The target is the small ribosomal subunit protein eS24, or possibly one domain of it, from an archaeon of the Stenosarchaea group. Its binding site spans strand, helix and loop surfaces that mix charged side chains with nonpolar ones. The binder is a 125-residue nanobody, numbered sequentially along its chain. All structures and binding effects are computed, and none has been tested by experiment.

Target sequence: MELEIINEKENPLLGRTEMTFKVIHPNGTPSLSDVRSKLAAIRDLANDSFIIEHVRGEYGRSSSVGDARIYASHDRMMGVESLYVLKRNGFVEEKGEDEDGE

Starting nanobody: EVQLVESGGGLVEAGGSLRLSCVASGLEISFAYLAWFRQVPGQEREFVSHITRSGDNTYYADSVKGRFTISRDNAKNAMYLQMNELKPDDTAVYYCAARLLSTSNYRLPESYVFWGQGTQVTVSS

A model of the two together, with the target as the first chain:
Amino acid sequence: MELEIINEKENPLLGRTEMTFKVIHPNGTPSLSDVRSKLAAIRDLANDSFIIEHVRGEYGRSSSVGDARIYASHDRMMGVESLYVLKRNGFVEEKGEDEDGE
Amino acid sequence: EVQLVESGGGLVEAGGSLRLSCVASGLEISFAYLAWFRQVPGQEREFVSHITRSGDNTYYADSVKGRFTISRDNAKNAMYLQMNELKPDDTAVYYCAARLLSTSNYRLPESYVFWGQGTQVTVSS
């Protein structure tokens, strides 16, 4: 797959950069994990510095559009992002972690 | 909030050396693309050096190549500029700057989001 950055917007108040990107995938829609790995490699990002909120297919094309947010610190990211987004990005366990051992 | 604080400036004779430090808070240096700029009063900020997030690539203005070395220390959350063979023309206020994404425009001050307040370097002849 190939990845292209469409737009970048700075948000200094939240200590983050907001990005829109495009994924070209002639062999089918990639997983979020695959897209995270490619984005991190292309933009040389720390794995714990960013989330991808959505990756949505474009009608009639072998391409998708996604949104990412890159944070100045991991603690800031964990404090700002919703639990749903954090789980999808692999930062929080999917099952009820607070139920473990009980 | 992100804060960058420069230190290590001062007065030095031509041919001497100084080491500048930039310490971050609210920003993990390991997440950032970093640069040094300098400014003489009444003039525009001038690019000095840039280091990528990984540290694998470093870039320098032609006027400082071979004399200045940029580095980072993620454990101390700091960036450094080792300045050797200093010349009177190196006299300026030095600023550290940061952004969270790579850019081909790393020489432009407007590409950077976070800035320190600067440290004065004065090189006497």

In the starting model, the nanobody's CDR1 lies against target Ala72 to His74, CDR2 meets Asp44 to Ala46, and CDR3 covers the strands near Arg43. Each design is built on and compared with the best so far, called the reference.

The first design, S30L+F31Y+Y33L, alters CDR1. Ser30 grazes target Ala46, Phe31 packs against Ala46, Asp48, Ser49 and Ala72 to His74, and Tyr33 hydrogen-bonds to the backbone of Arg43 and Asp44. The combination is predicted to be highly detrimental to binding. No reliable pose emerges, and the loss cannot be assigned to any one substitution.

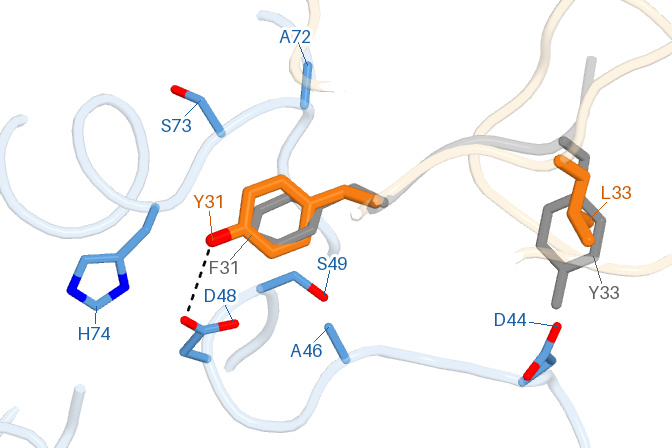
F31Y and Y33L near target Asp44, Ala46 and His74, with old side chains in gray, new ones in orange and target residues in blue. Each close-up shows one of several predicted models, with close polar atoms joined by dashes; some don't hold up in repeat predictions, and the text doesn't count them.

V113L lengthens a CDR3 side chain that rests on target Glu10 and Pro12. In predicted binding, the reference has the advantage. The variant cannot be placed with confidence, so no contact explains the decline.

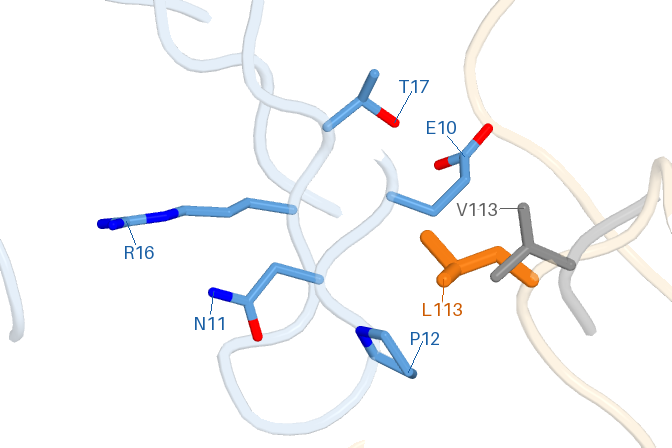
V113L beside target Glu10, Pro12 and Arg16.

F31L+Y33A+T52S changes the broadly packed Phe31, the hydrogen-bonding Tyr33, and CDR2's Thr52, which has no steady target contact. In short, much worse binding is expected. The pose is uncertain. Loss of the aromatic surface at position 31 may contribute, but it is not tested separately.

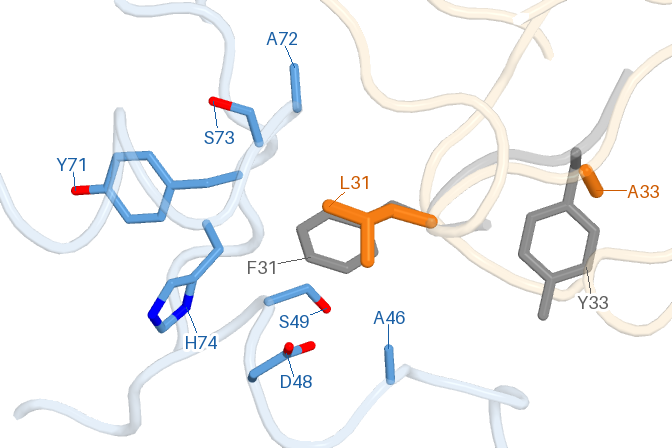
F31L and Y33A with target Ala46, Asp48, Ser49 and Tyr71 to His74.

S30T adds a methyl group to the serine that brushes target Ala46. It yields a binder predicted to grip far less firmly, with no dependable pose. So marginal a contact does not explain the effect, although a branched side chain might disturb the shape of CDR1.

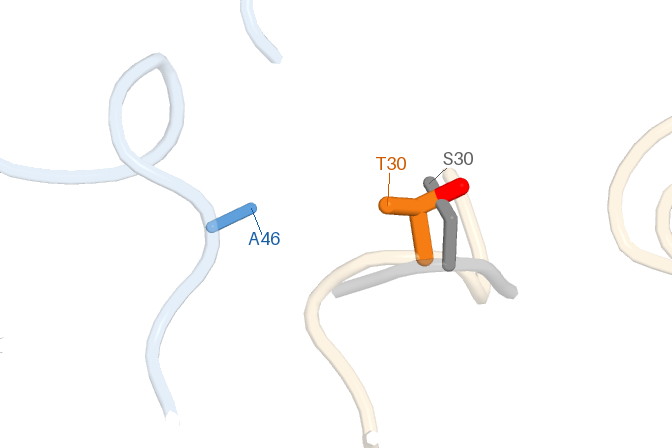
S30T beside target Ala46, with the variant laid onto the reference pose.

Y33N+R53W+L101N touches all three loops. Besides Tyr33, it replaces Arg53, which forms a salt bridge with target Asp44, and Leu101, which packs against Glu8, Thr17, Met19, Arg43 and Ile70. Modeled affinity falls sharply, and the complex is poorly defined. Losing a charge pair and a nonpolar contact together is a plausible cause.

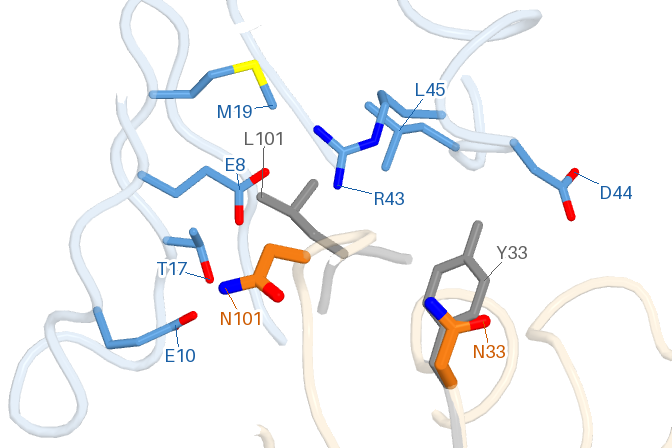
L101N and Y33N laid onto the reference pose, near target Met19, Arg43 and Asp44.

G26D places an acidic side chain in CDR1, where glycine only skims target Ala72 and Ser73. The substitution is predicted to be beneficial, and this design becomes the reference. Asp26 makes the same faint contacts, which leave the gain unexplained.

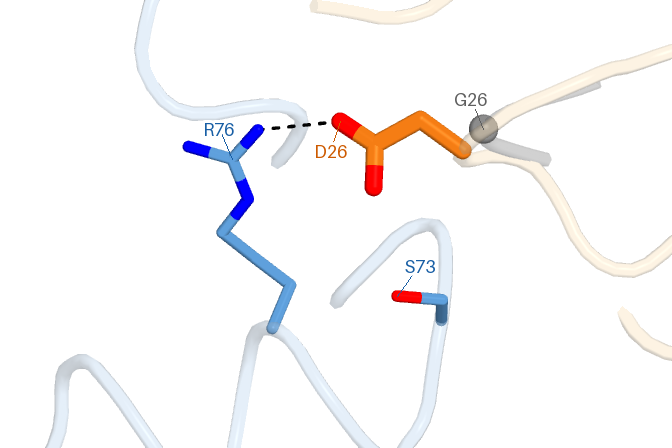
G26D near target Ser73 and Arg76.

L101H puts a polar ring in place of the CDR3 leucine lying on target Thr17, Met19, Ile70 and their charged neighbors. The computed comparison strongly favors the reference. No credible pose is found, suggesting that, with the surrounding binder residues as they are, histidine cannot make up for the leucine's packing.

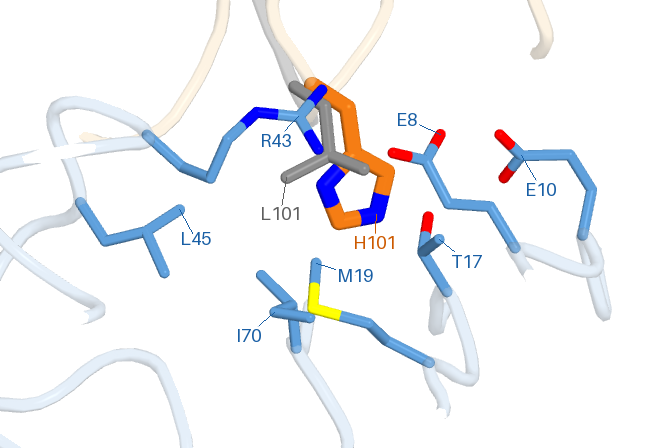
L101H laid onto the reference pose, among target Glu8, Met19, Arg43 and Ile70.

Y33A+V113L removes the tyrosine, now hydrogen-bonded to target Asp44, and enlarges the valine on Glu10 and Pro12. The prediction is better binding, and both substitutions enter the reference. Ala33 has no steady contact, while Leu113 keeps the valine's partners. Binder Leu101 additionally reaches target Leu45, and Ser102 gains a hydrogen bond to the Arg43 backbone. Removing the bulky ring may let CDR3 settle closer. Because V113L alone fared worse in the starting sequence, its effect appears to depend on its background.

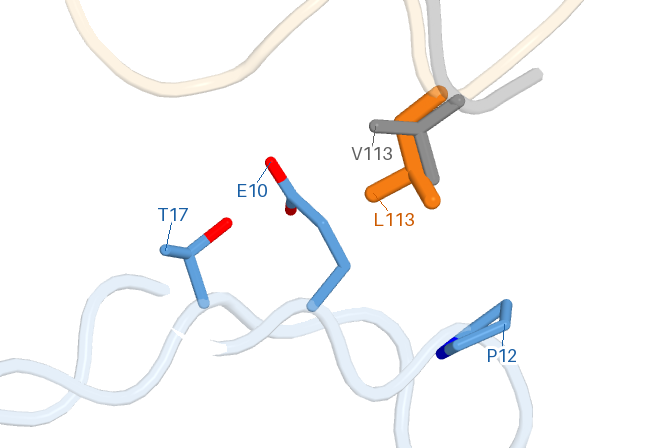
V113L against target Glu10, Pro12 and Thr17.

D26G+T52S reverts Asp26, which lightly touches target Ala72, Ser73 and Arg76, and trims Thr52, now at the edge of Asp44. The resulting binder is expected to hold the target much more weakly. Its pose is unresolved, and these peripheral contacts do not account for so large a loss.

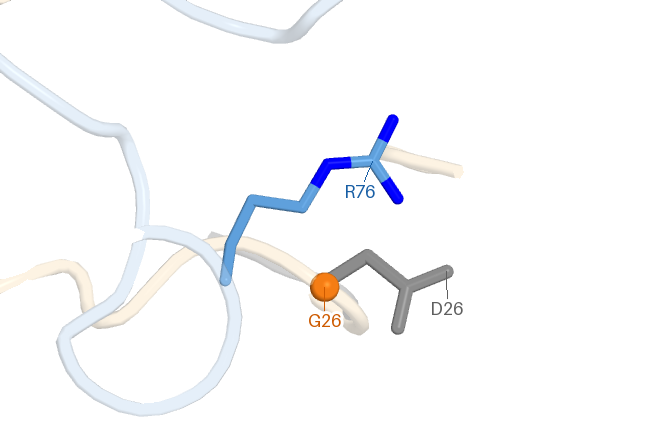
D26G near target Arg76.

T52H introduces a larger ring at the same glancing contact with target Asp44. Affinity is predicted to decrease. His52 makes no steady contact, although binder Ser54 gains a hydrogen bond to Asp44. The threonine may matter more for shaping CDR2 than for touching the target.

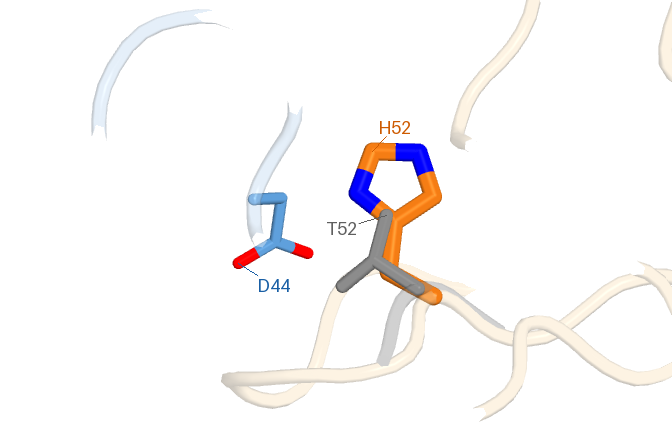
T52H near target Asp44.

L101H is next applied to the reference containing Ala33 and Leu113, in which the leucine also contacts target Leu45. It is predicted to be severely detrimental. Again there is no trustworthy pose, so those two substitutions do not appear sufficient to accommodate histidine.

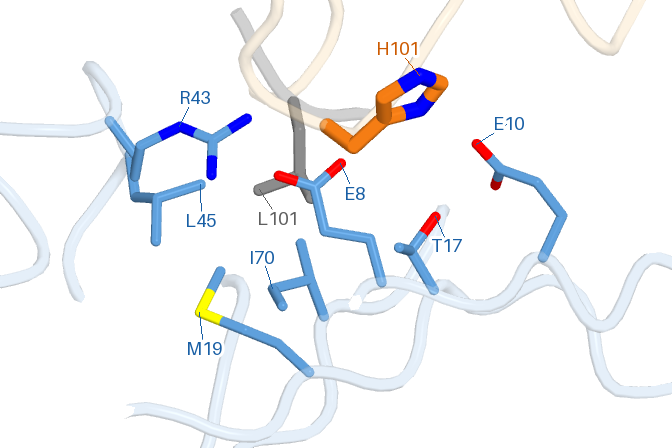
L101H laid onto the reference pose, near target Glu10, Met19, Arg43 and Leu45.

T52S alone removes a methyl group from the threonine bordering target Asp44. The reference comes out ahead in modeled binding. Ser52 retains the light contact, but binder Arg99 loses its salt bridges to target Glu8 and Glu10. This distant change may reflect a shift in how the loops sit.

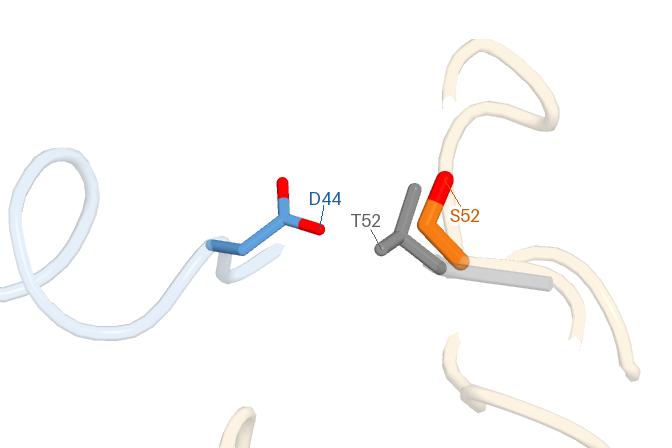
T52S beside target Asp44.

D26G+L101H combines reversion of the peripheral aspartate with replacement of the well-packed leucine. In brief, weaker binding is predicted. A pose is obtained, in which Gly26 skims target Ala72 and Ser73, while His101 hydrogen-bonds to Glu8 and packs against Thr17, Met19 and Arg43. Binder Ser102 also rearranges its bonds to Arg43. The new polar contact may not repay the lost packing on target Leu45 and Ile70. The decline is milder than with L101H alone, so Asp26 is not helpful in every background.

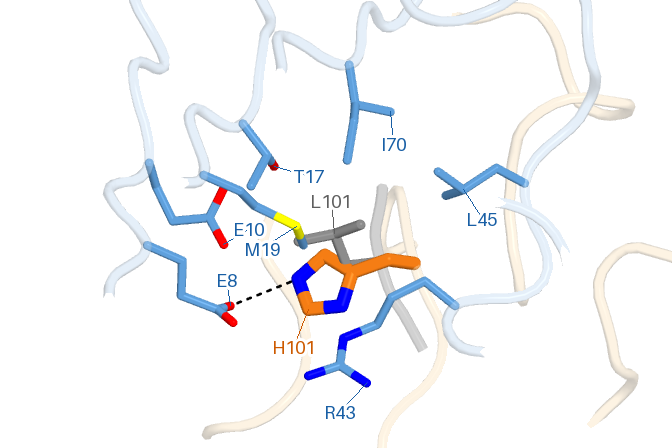
L101H among target Glu8, Thr17, Met19 and Arg43.

T52S+L101H+L108F alters the threonine near target Asp44, the leucine on Met19 and Ile70, and CDR3's Leu108, which has no consistent target contact. This binder is modeled as gripping far less firmly, without a reliable pose. The first two substitutions are each unfavorable alone in this reference, and the effect of Phe108 cannot be separated.

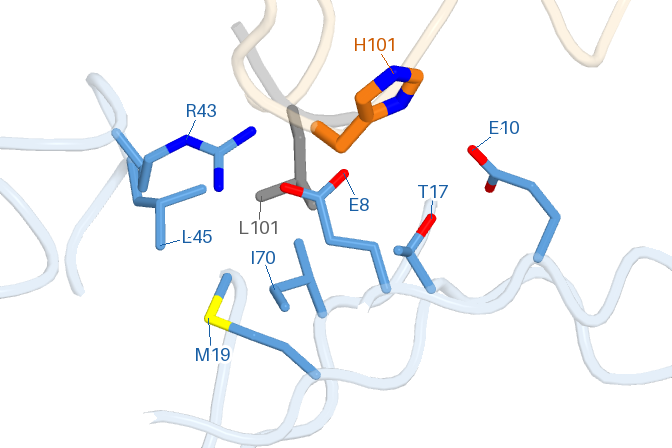
L101H laid onto the reference pose, near target Thr17, Met19 and Ile70.

F31Q exchanges the ring lying between target Ala46, Asp48, Ser49 and Ala72 to His74 for a flexible amide. Predicted affinity drops steeply, and no convincing pose remains. Glutamine probably cannot reproduce the flat, nonpolar surface that spans these target segments.

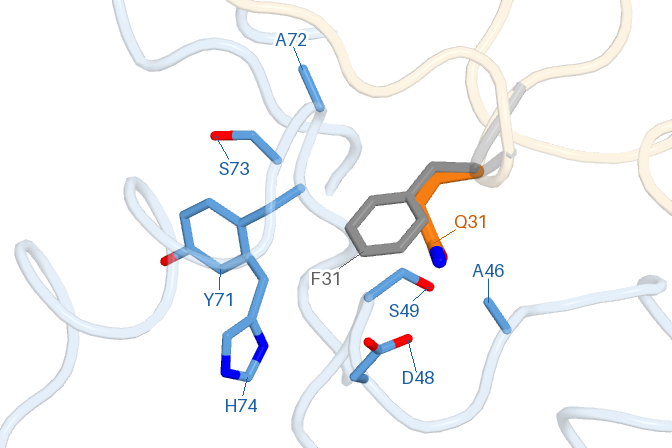
F31Q laid onto the reference pose, near target Ala46, Ser49, Ala72 and His74.

D26G+R99V+L101H changes Asp26 and Leu101 together with CDR3's Arg99, which forms salt bridges with target Glu8 and Glu10 but sits close to the like-charged Arg43. The combination is predicted to be strongly beneficial and becomes the reference. Gly26 remains peripheral, and Val99 only grazes Glu10. His101 now hydrogen-bonds to target Glu8, Glu10 and Arg43 while packing on Thr17, Met19 and Arg43, and binder Ser102 adds a backbone-to-backbone bond with Arg43. Comparison with D26G+L101H isolates R99V as the decisive difference in this background. Removing the arginine probably frees Glu10 for the histidine and takes a positive charge away from the vicinity of Arg43.

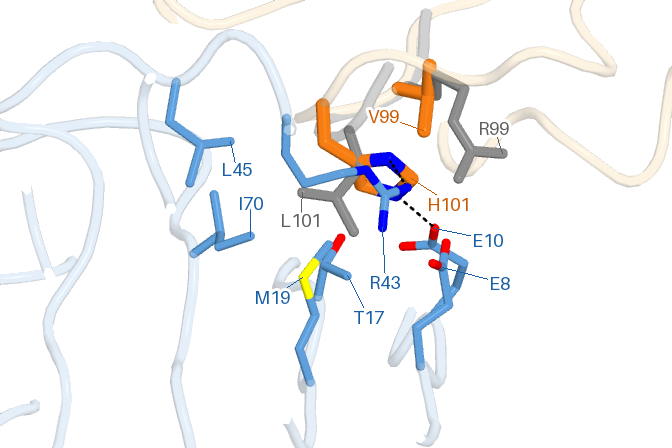
L101H and R99V with target Glu8, Glu10, Met19 and Arg43.

S30R+R53K+S102M replaces the serine skirting target Ala46, the arginine paired with Asp44, and the serine hydrogen-bonded to Arg43. Computed binding favors the reference by a wide margin, and the variant has no well-defined pose. Lysine keeps the charge but lacks arginine's bonding geometry, and methionine lacks serine's hydroxyl. Either could contribute, as could the added bulk at position 30.

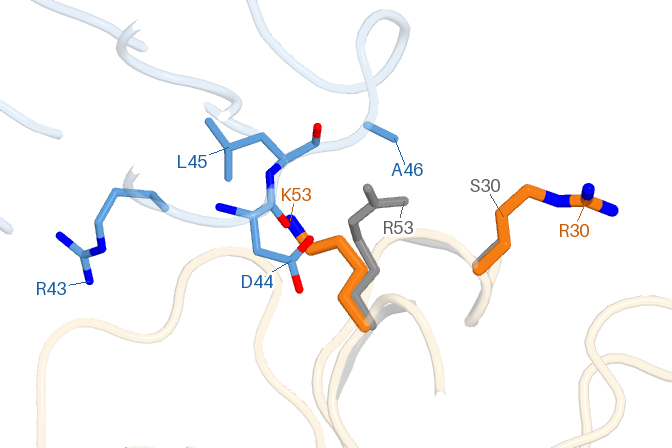
R53K and S30R laid onto the reference pose, near target Arg43 to Ala46.

The best design overall is the one produced by D26G+R99V+L101H. With position 26 back to glycine, it differs from the start by Y33A+R99V+L101H+V113L. It is predicted to bind far better than the start, and its interface is modeled with confidence.

Final nanobody: EVQLVESGGGLVEAGGSLRLSCVASGLEISFAALAWFRQVPGQEREFVSHITRSGDNTYYADSVKGRFTISRDNAKNAMYLQMNELKPDDTAVYYCAAVLHSTSNYRLPESYLFWGQGTQVTVSS

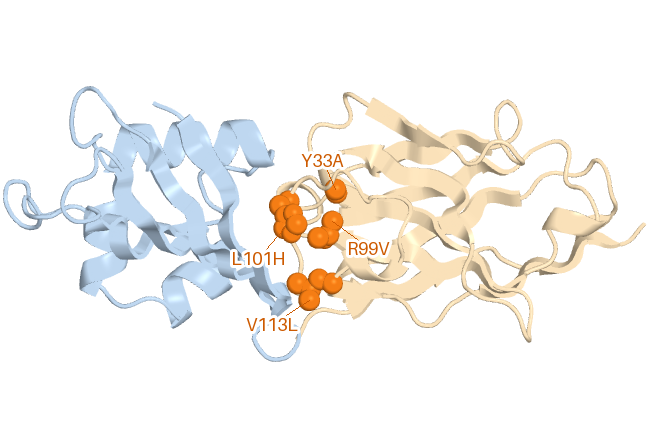
The final complex, with the target in pale blue, the binder in pale orange and the side chains that differ from the start as orange spheres.

For this target, the predictions favor an aromatic, nonpolar phenylalanine at binder position 31, bridging the target segments around Ala46 and Ala72, with binder Leu27 and Glu28 supporting the contact at Ala72 to His74. At the charged cluster of target Glu8, Glu10 and Arg43, they favor a hydrogen-bonding histidine at position 101 paired with a small, neutral valine at 99. The best model also retains binder Arg53 against target Asp44 and Ser102 against Arg43, although neither was varied alone. Nonpolar binder residues complete the interface, with Leu100 on target Ile70 to Ala72, Leu113 on Pro12, and Phe114 on Gly15 and Ala72. Alanine suffices at position 33 alongside Leu113.

The predictions disfavor histidine at 101 while Arg99 remains, and every tested replacement of Phe31, Ser30 or Thr52, some of them only in combination. The last two positions hardly touch the target, so a sparse contact should not be taken to mean that a residue can be freely changed.